Shaping a nanobody against a PPOX class F420-dependent oxidoreductase

The starting design is a 113-residue nanobody that meets its target, a PPOX class F420-dependent oxidoreductase, with all three CDR loops and part of its framework. Every structure and binding outcome here is computed rather than measured.

Target sequence: MASDQFDPHALLAGSRIGVLATIKSDGLPQLSPVTPFYDQDKSIIYVSMTHGRAKTANLRRDPRAALEVTSSDGRSWATAEGSVTLTGPGTDPNSPEVEALVDYYRGAAGEHPDWQEYRAVMVSDRRVLMALKIERVYGEKLG

Starting nanobody: QVQLQESGGGLVQPGGSLRLSCAASGTDLIVRDYGWYRQAPGKERELVASISIDGGTDYAESVEGRFTISRDNVKNTLYLQMNSLKPEDTAMYYCRDKEFPSWGQGTQVTVSS

The two are predicted to dock like this:
Amino acid sequence: MASDQFDPHALLAGSRIGVLATIKSDGLPQLSPVTPFYDQDKSIIYVSMTHGRAKTANLRRDPRAALEVTSSDGRSWATAEGSVTLTGPGTDPNSPEVEALVDYYRGAAGEHPDWQEYRAVMVSDRRVLMALKIERVYGEKLG
Amino acid sequence: QVQLQESGGGLVQPGGSLRLSCAASGTDLIVRDYGWYRQAPGKERELVASISIDGGTDYAESVEGRFTISRDNVKNTLYLQMNSLKPEDTAMYYCRDKEFPSWGQGTQVTVSS
């Protein structure tokens, strides 16, 4: 049996930069850098982003997406493919959209020192939460 | 947790310029969305300028054309270049990670003749 030293899920979970591919209206992929947070237990990759960017418009039209990560030494890569749910932007600090961002923050970073202020900022900054439900993961290590 | 420290504030005459700096530790600036915010006496904090991971920028209407947000990924520092300053720009200025926000102490800008 070949060695299973390389785990593409581990690379996804450990990566601070990824490239998100979304589908434009003409079918051509759009690629942009994002900061992913992979909740491996739920098989979901989260990305917090600003409303009004091209990637959010593409995802509202067509939820199919892929996220690629490459190791810092360039010798390994992984891709996650799946379907996206977008939440937000919220217009009310106590809305379900902002609650989703609160839950995301708590999972990724723990307790915020001032949740009331955090909620207000999520509204004023028009933050949107992307949840990529993973359907397939693949990748390779060179060498 | 990201640690951000603002500097570069001061007293300046109307029409003058200042460049604010925001030094980051604990994470790299290039991997996140950041913003400059300000709070004038008796007012709520407001977003002044933001920069996204992909380089896209946005500005509040009151500062557009006068302020420029930028980042230097080698120095791991976020900047706000403020030109044509007005008394209305007097405020405490804060930089902030938009994904995992926390407030620093800020840097005071005072525009007075």

Numbering runs sequentially along each chain, not by an antibody scheme, and residues are the binder's unless marked as the target's. In CDR1, V31 rests on target I17 and makes a backbone hydrogen bond to target T35, D33 forms a salt bridge with target R127, and R32 lies near the like charge of target R16. In CDR2, I53 covers target P33 and V34, D54 pairs with target K55, and S52 and D58 engage target R53. In CDR3, E99 touches target S48 and hydrogen-bonds to target Y104, F100 lies along the helix bearing target Y105 and A109, and P101 meets target H112 and Y118. Framework residues Y37 and W103 hydrogen-bond to target D125 and E117, respectively.

Each variant is built from, and compared with, the incumbent, meaning the best design so far.

1. I53F/D58W/E99F: keep or toss, binding-wise? Prediction: toss; binding worsens. Large aromatics replace the isoleucine on target P33 and V34, the aspartate paired with target R53, and the glutamate bonded to target Y104. The variant cannot be placed reliably on the target, so crowding is only a possible explanation.

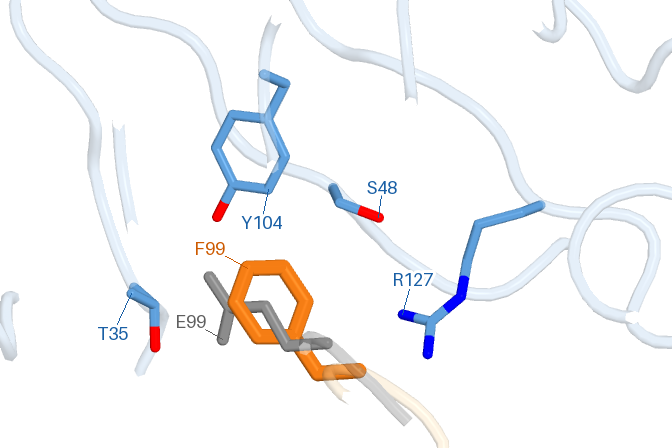
E99F is shown near target T35, S48, Y104 and R127, with the old side chain gray, the new one orange and target residues blue. Here and below, any dashes link polar atoms that lie close in one sampled model; the text counts only contacts that most of the models share.

2. Would I53F/F100Y tighten or loosen the grip on the target? Prediction: loosen it. Position 53 gains a ring, while F100, which lies against target Y104, Y105, A108 and A109, gains a hydroxyl. Again no dependable pose emerges. I53F is suspect because it recurs from the previous variant, but neither case isolates it.

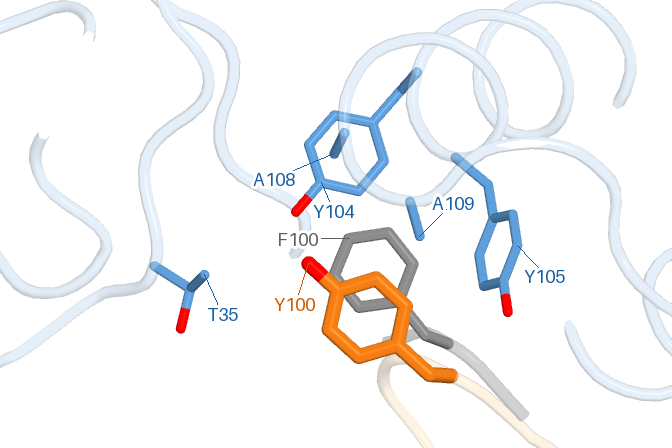
F100Y is shown with target T35, Y104, Y105, A108 and A109.

3. Does D58N/E99L weaken or strengthen binding to the target? Prediction: it weakens binding. Asparagine lacks the charge for a salt bridge to target R53, and a leucine side chain cannot hydrogen-bond to target Y104. The pose is too uncertain to show whether either loss matters. The starting design remains the incumbent.

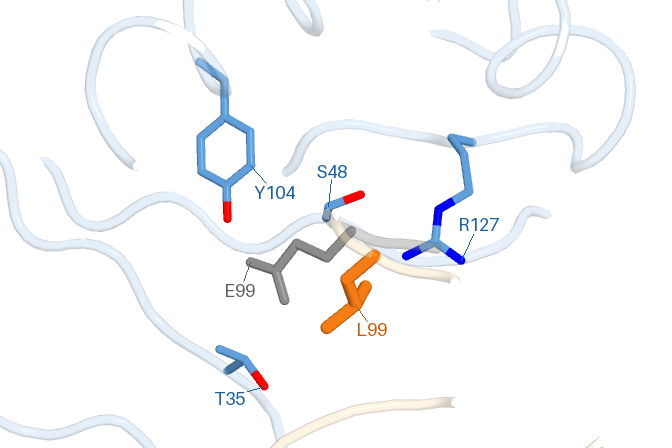
E99L is shown with target T35, S48, Y104 and R127.

4. Is it correct to say that E99P/P101V outperforms the incumbent in binding? Prediction: yes, it does. V101 retains the backbone hydrogen bond to target H112 and extends its packing from target Y118 to target E117 and V121. P99 gives up the bond to target Y104 and only grazes the surface, while F100 gains a backbone bond to target H112. A better-seated CDR3 may outweigh the contacts that Y37, R96 and K98 lose with target V121 and D125. Both mutations carry forward.

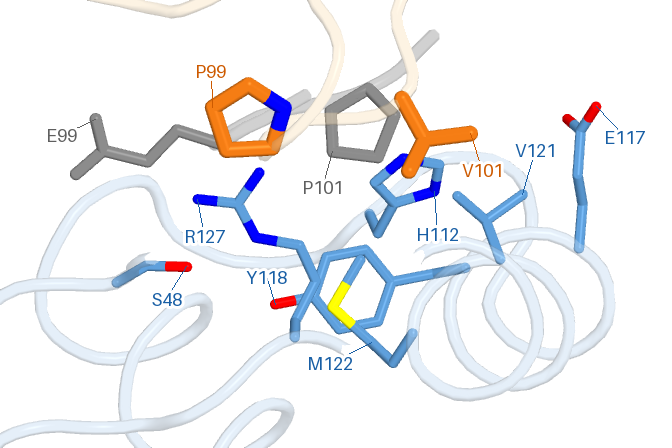
P101V and E99P are shown with target S48, H112, E117, Y118, V121, M122 and R127.

5. P99D/F100W: keep or toss, as far as binding goes? Prediction: either; binding is about the same. D99 forms a salt bridge with target R127, and W100 reaches target T35 while keeping the phenylalanine's contacts. CDR1 also gains packing, but I53 comes off target V34 and D54 off target P33. The gains and losses may cancel, and the incumbent stays.

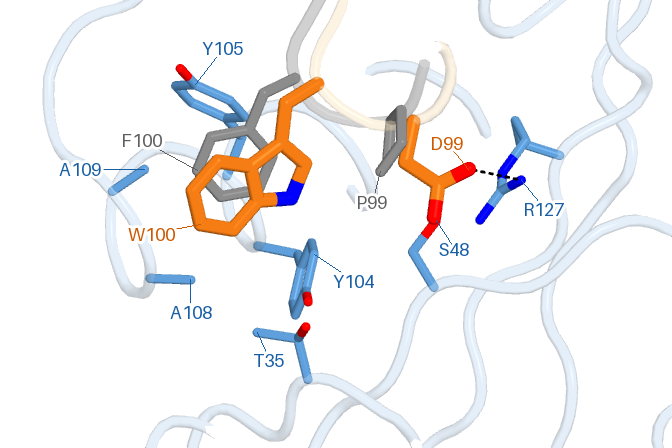
F100W and P99D are shown with target residues including T35, Y105, A109 and R127.

6. Would D33E/S52Y tighten or loosen the hold on the target? Prediction: tighten it. In the incumbent, S52 only brushes target R53, whereas tyrosine lies against target T50 and R53. An aromatic ring suits the long, flat-tipped arginine side chain. E33 preserves the salt bridge to target R127 with a longer reach. D54 now pairs with target R53, and the backbone bond to target T35 passes from V31 to I30. Neither mutation can be credited alone, and both carry forward.

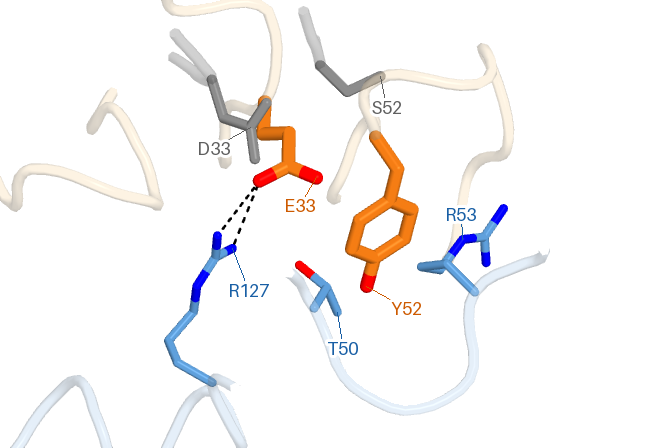
D33E and S52Y are shown with target T50, R53 and R127.

7. Does D58E/F100Y weaken or strengthen binding? Prediction: neither; it is roughly steady. D58 has no lasting contact by now, and glutamate merely skims target R53. Y100 loses touch with target T35 but keeps the packing on target Y105 and the backbone bond to target H112. This site seems to tolerate either ring, and the incumbent is unchanged.

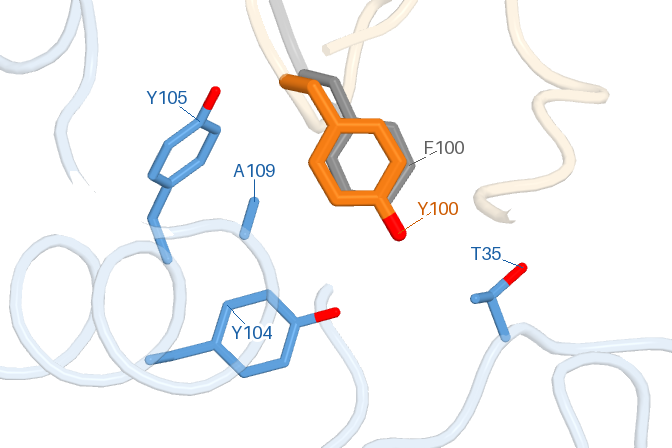
F100Y is shown with target T35, Y104, Y105 and A109.

8. Is it fair to say that I30L/E33G binds better than the incumbent? Prediction: no, it underperforms by a wide margin. I30 rests on target I17 and P33 and makes the backbone bond to target T35, and leucine keeps none of this. Glycine removes the salt bridge to target R127. Although V31 settles onto target I17, CDR1 appears to lose its main attachments together. Neither mutation is kept.

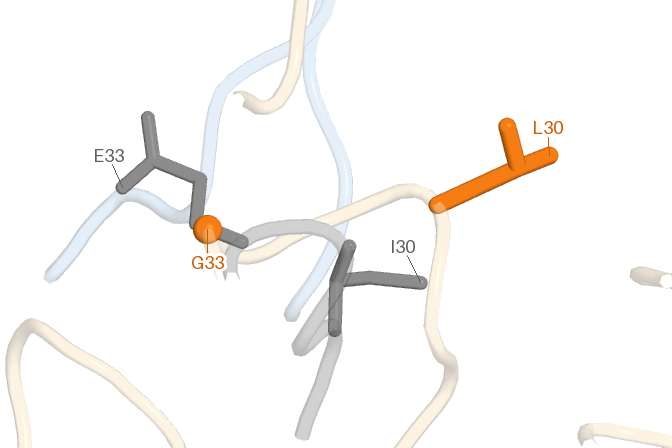
I30L and E33G are shown with the old binder laid onto the new pose and no target residue close enough to draw.

9. D54P/G56E: keep or toss, for binding? Prediction: either; binding is essentially unaffected. Proline gives up the salt bridge to target R53, but E56 forms its own and lies along that arginine. I53 also loses contact with target P33. One acid plausibly stands in for the other, suggesting some freedom in where CDR2 carries its negative charge. The incumbent stays.

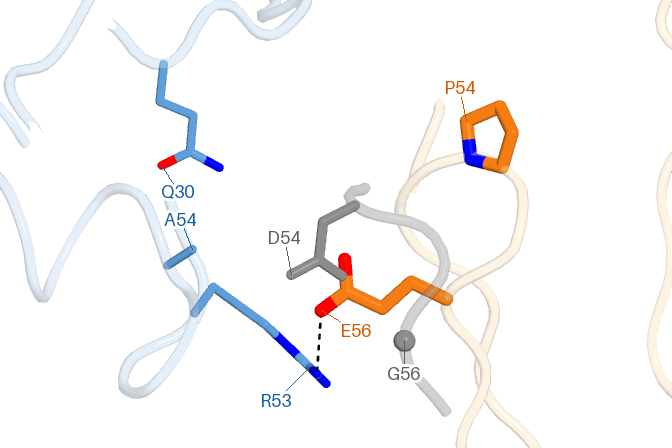
G56E and D54P are shown with target Q30, R53 and A54.

10. Would R32I/Y52Q tighten or loosen the grip? Prediction: loosen it. I32 gains hydrophobic contact with target I17, P33 and V34, where arginine hardly engages. However, Q52 keeps target R53 without reaching target T50, I30 loses its backbone bond to target T35, and D54 loses its salt bridge to target R53. The added packing apparently fails to repay these losses, and the variant is dropped.

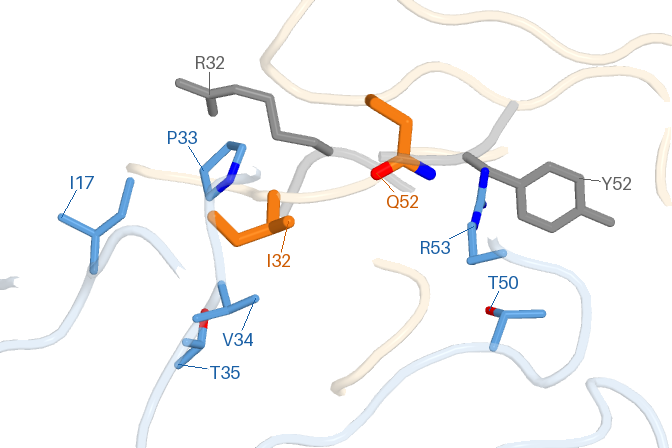
R32I and Y52Q are shown with target I17, P33, V34, T35, T50 and R53.

11. Does L29E/I30V/P99V weaken or strengthen binding? Prediction: it weakens binding greatly. L29 leans on target R16, but E29 finds no stable partner despite its complementary charge. The shorter V30 keeps target I17 while losing target P33 and the backbone bond to target T35. V99, like proline, makes only glancing contacts, though its neighbours F100 and V101 lose some packing. A loosened CDR1 is a plausible cause, and CDR3 may contribute. The incumbent stands.

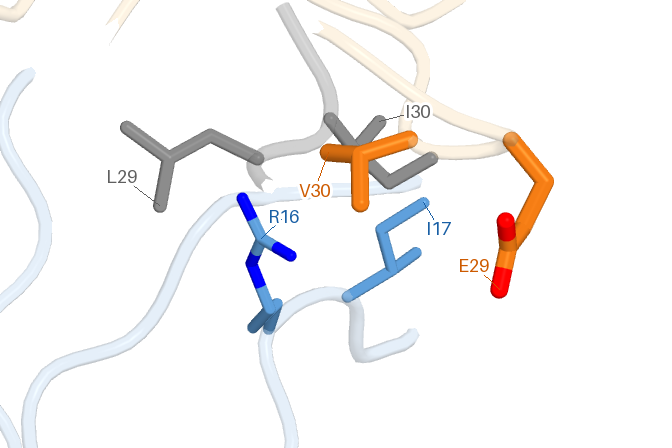
I30V and L29E are shown with target R16 and I17, the old binder laid onto the new pose.

12. Is it correct to say that I53L/K98H outperforms the incumbent? Prediction: no, it binds less well. I53 sits against target P33, whereas leucine, which branches farther from the backbone, only skirts target S32, P33 and K55. Position 98 stays at the fringe of target M122, D125 and R127. The lost packing may matter, but an effect of histidine cannot be excluded. Neither mutation is kept.

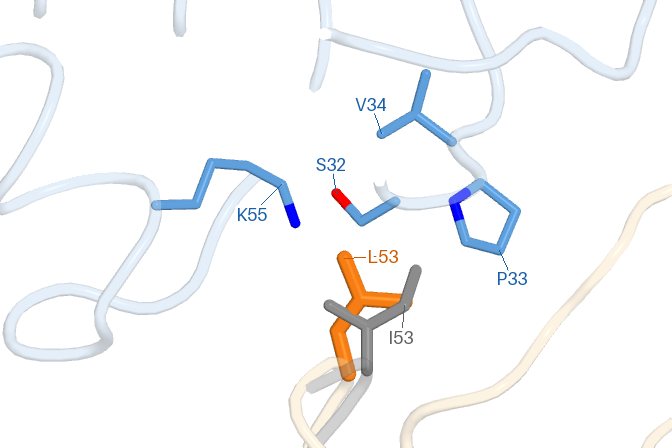
I53L is shown with target S32, P33, V34 and K55.

13. I30S/V31E/G56I: keep or toss, binding-wise? Prediction: keep; binding improves. V31 has no stable contact in the incumbent, but E31 lies along target R16, forms a salt bridge with it, and takes over the backbone bond to target T35. That handover may explain why position 30 can now shed its packing. I56, like glycine, scarcely meets target R53. Elsewhere I53 regains target V34 and D54 regains target P33, while Y52 leaves target T50. E31 looks important but is not tested alone, and all three mutations carry forward.

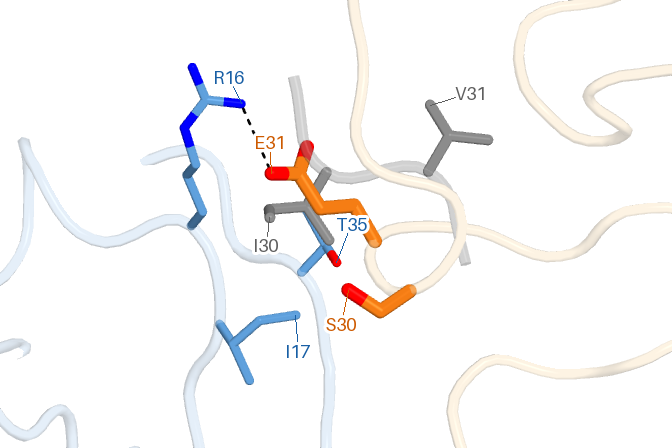
I30S and V31E are shown with target R16, I17 and T35, the old binder laid onto the new pose.

14. Would R96Y/F100W tighten or loosen the grip on the target? Prediction: loosen it a great deal. R96 now forms a salt bridge with target D125, which tyrosine replaces with a hydrogen bond. W100 keeps the phenylalanine's contacts and adds target A108. E31, P99 and V101 lose packing on target R16, R127 and E117, respectively, so the new rings may shift the interface. Yet R45 and K98 gain salt bridges, and the contacts do not fully explain so large a drop. The variant is discarded.

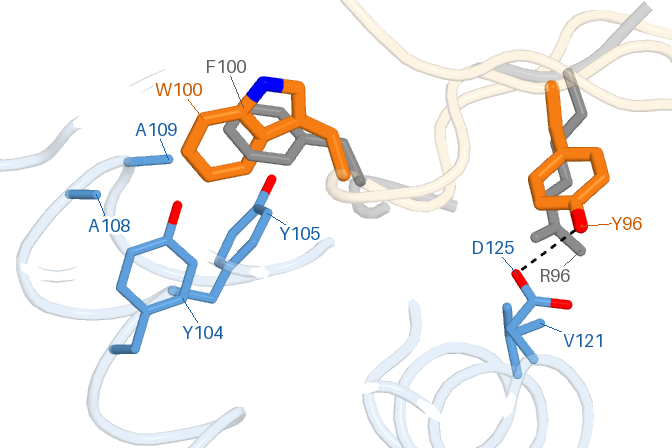
F100W and R96Y are shown with target Y104, Y105, A108, A109, V121 and D125.

15. Does I53L/K98N weaken or strengthen binding? Prediction: neither; it holds about level. L53 loses target I17 but this time stays against target P33 and V34, and N98 remains as peripheral as lysine. Together with variant 12, this suggests that leucine is tolerated when that packing survives. The incumbent is retained.

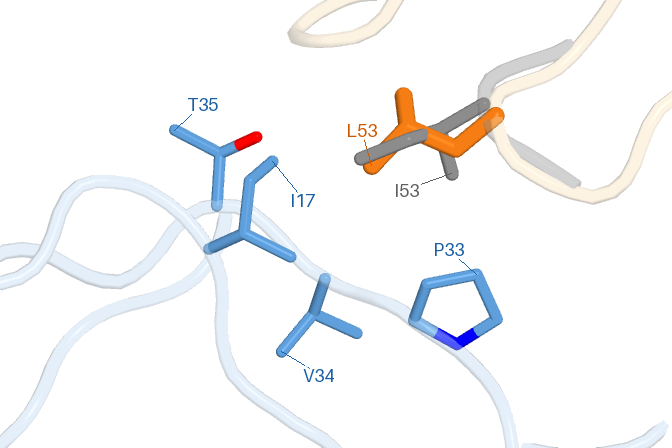
I53L is shown with target I17, P33, V34 and T35.

The best design overall is variant 13, which carries I30S/V31E/D33E/S52Y/G56I/E99P/P101V. It is predicted to bind far better than the starting design, and its interface is modelled with confidence.

Final nanobody: QVQLQESGGGLVQPGGSLRLSCAASGTDLSEREYGWYRQAPGKERELVASIYIDGITDYAESVEGRFTISRDNVKNTLYLQMNSLKPEDTAMYYCRDKPFVSWGQGTQVTVSS

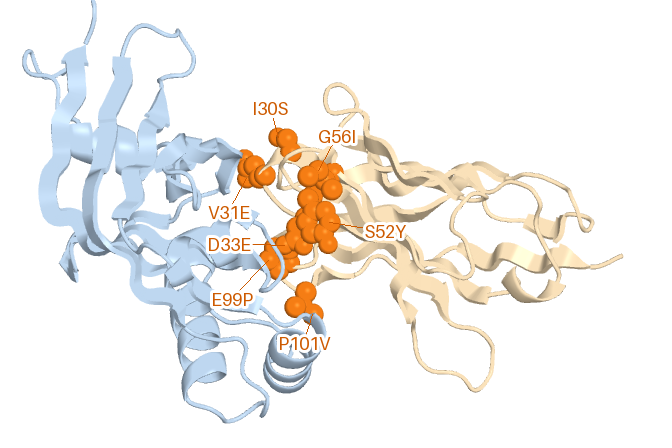
The whole final complex is shown with the target pale blue, the binder pale orange and the side chains that differ from the start as orange spheres.

What does this target want from a binder? The predictions favor acidic side chains facing its arginines: E31 at target R16, E33 at target R127, and D54, or perhaps a glutamate at 56, at target R53. The charges reverse at target D125, which pairs with R96. They also favor a CDR1 backbone hydrogen bond to target T35, from either position 30 or 31.

For packing, the predictions favor tyrosine at 52 against target R53 and a branched aliphatic residue at 53 over target P33 and V34. In CDR3, they favor proline at 99 together with valine at 101, which rests on target E117, Y118 and V121. Between them, an aromatic at 100 meets target Y105 and A109, and phenylalanine is enough. Backbone bonds from 100 and 101 to target H112, and the bond from W103 to target E117, complete this patch.

The predictions argue against combinations that detach CDR1 from target T35 or R127, or that put aromatics at 53 or 96. Since every variant changes several residues, these preferences are firmer for the combinations than for any single mutation.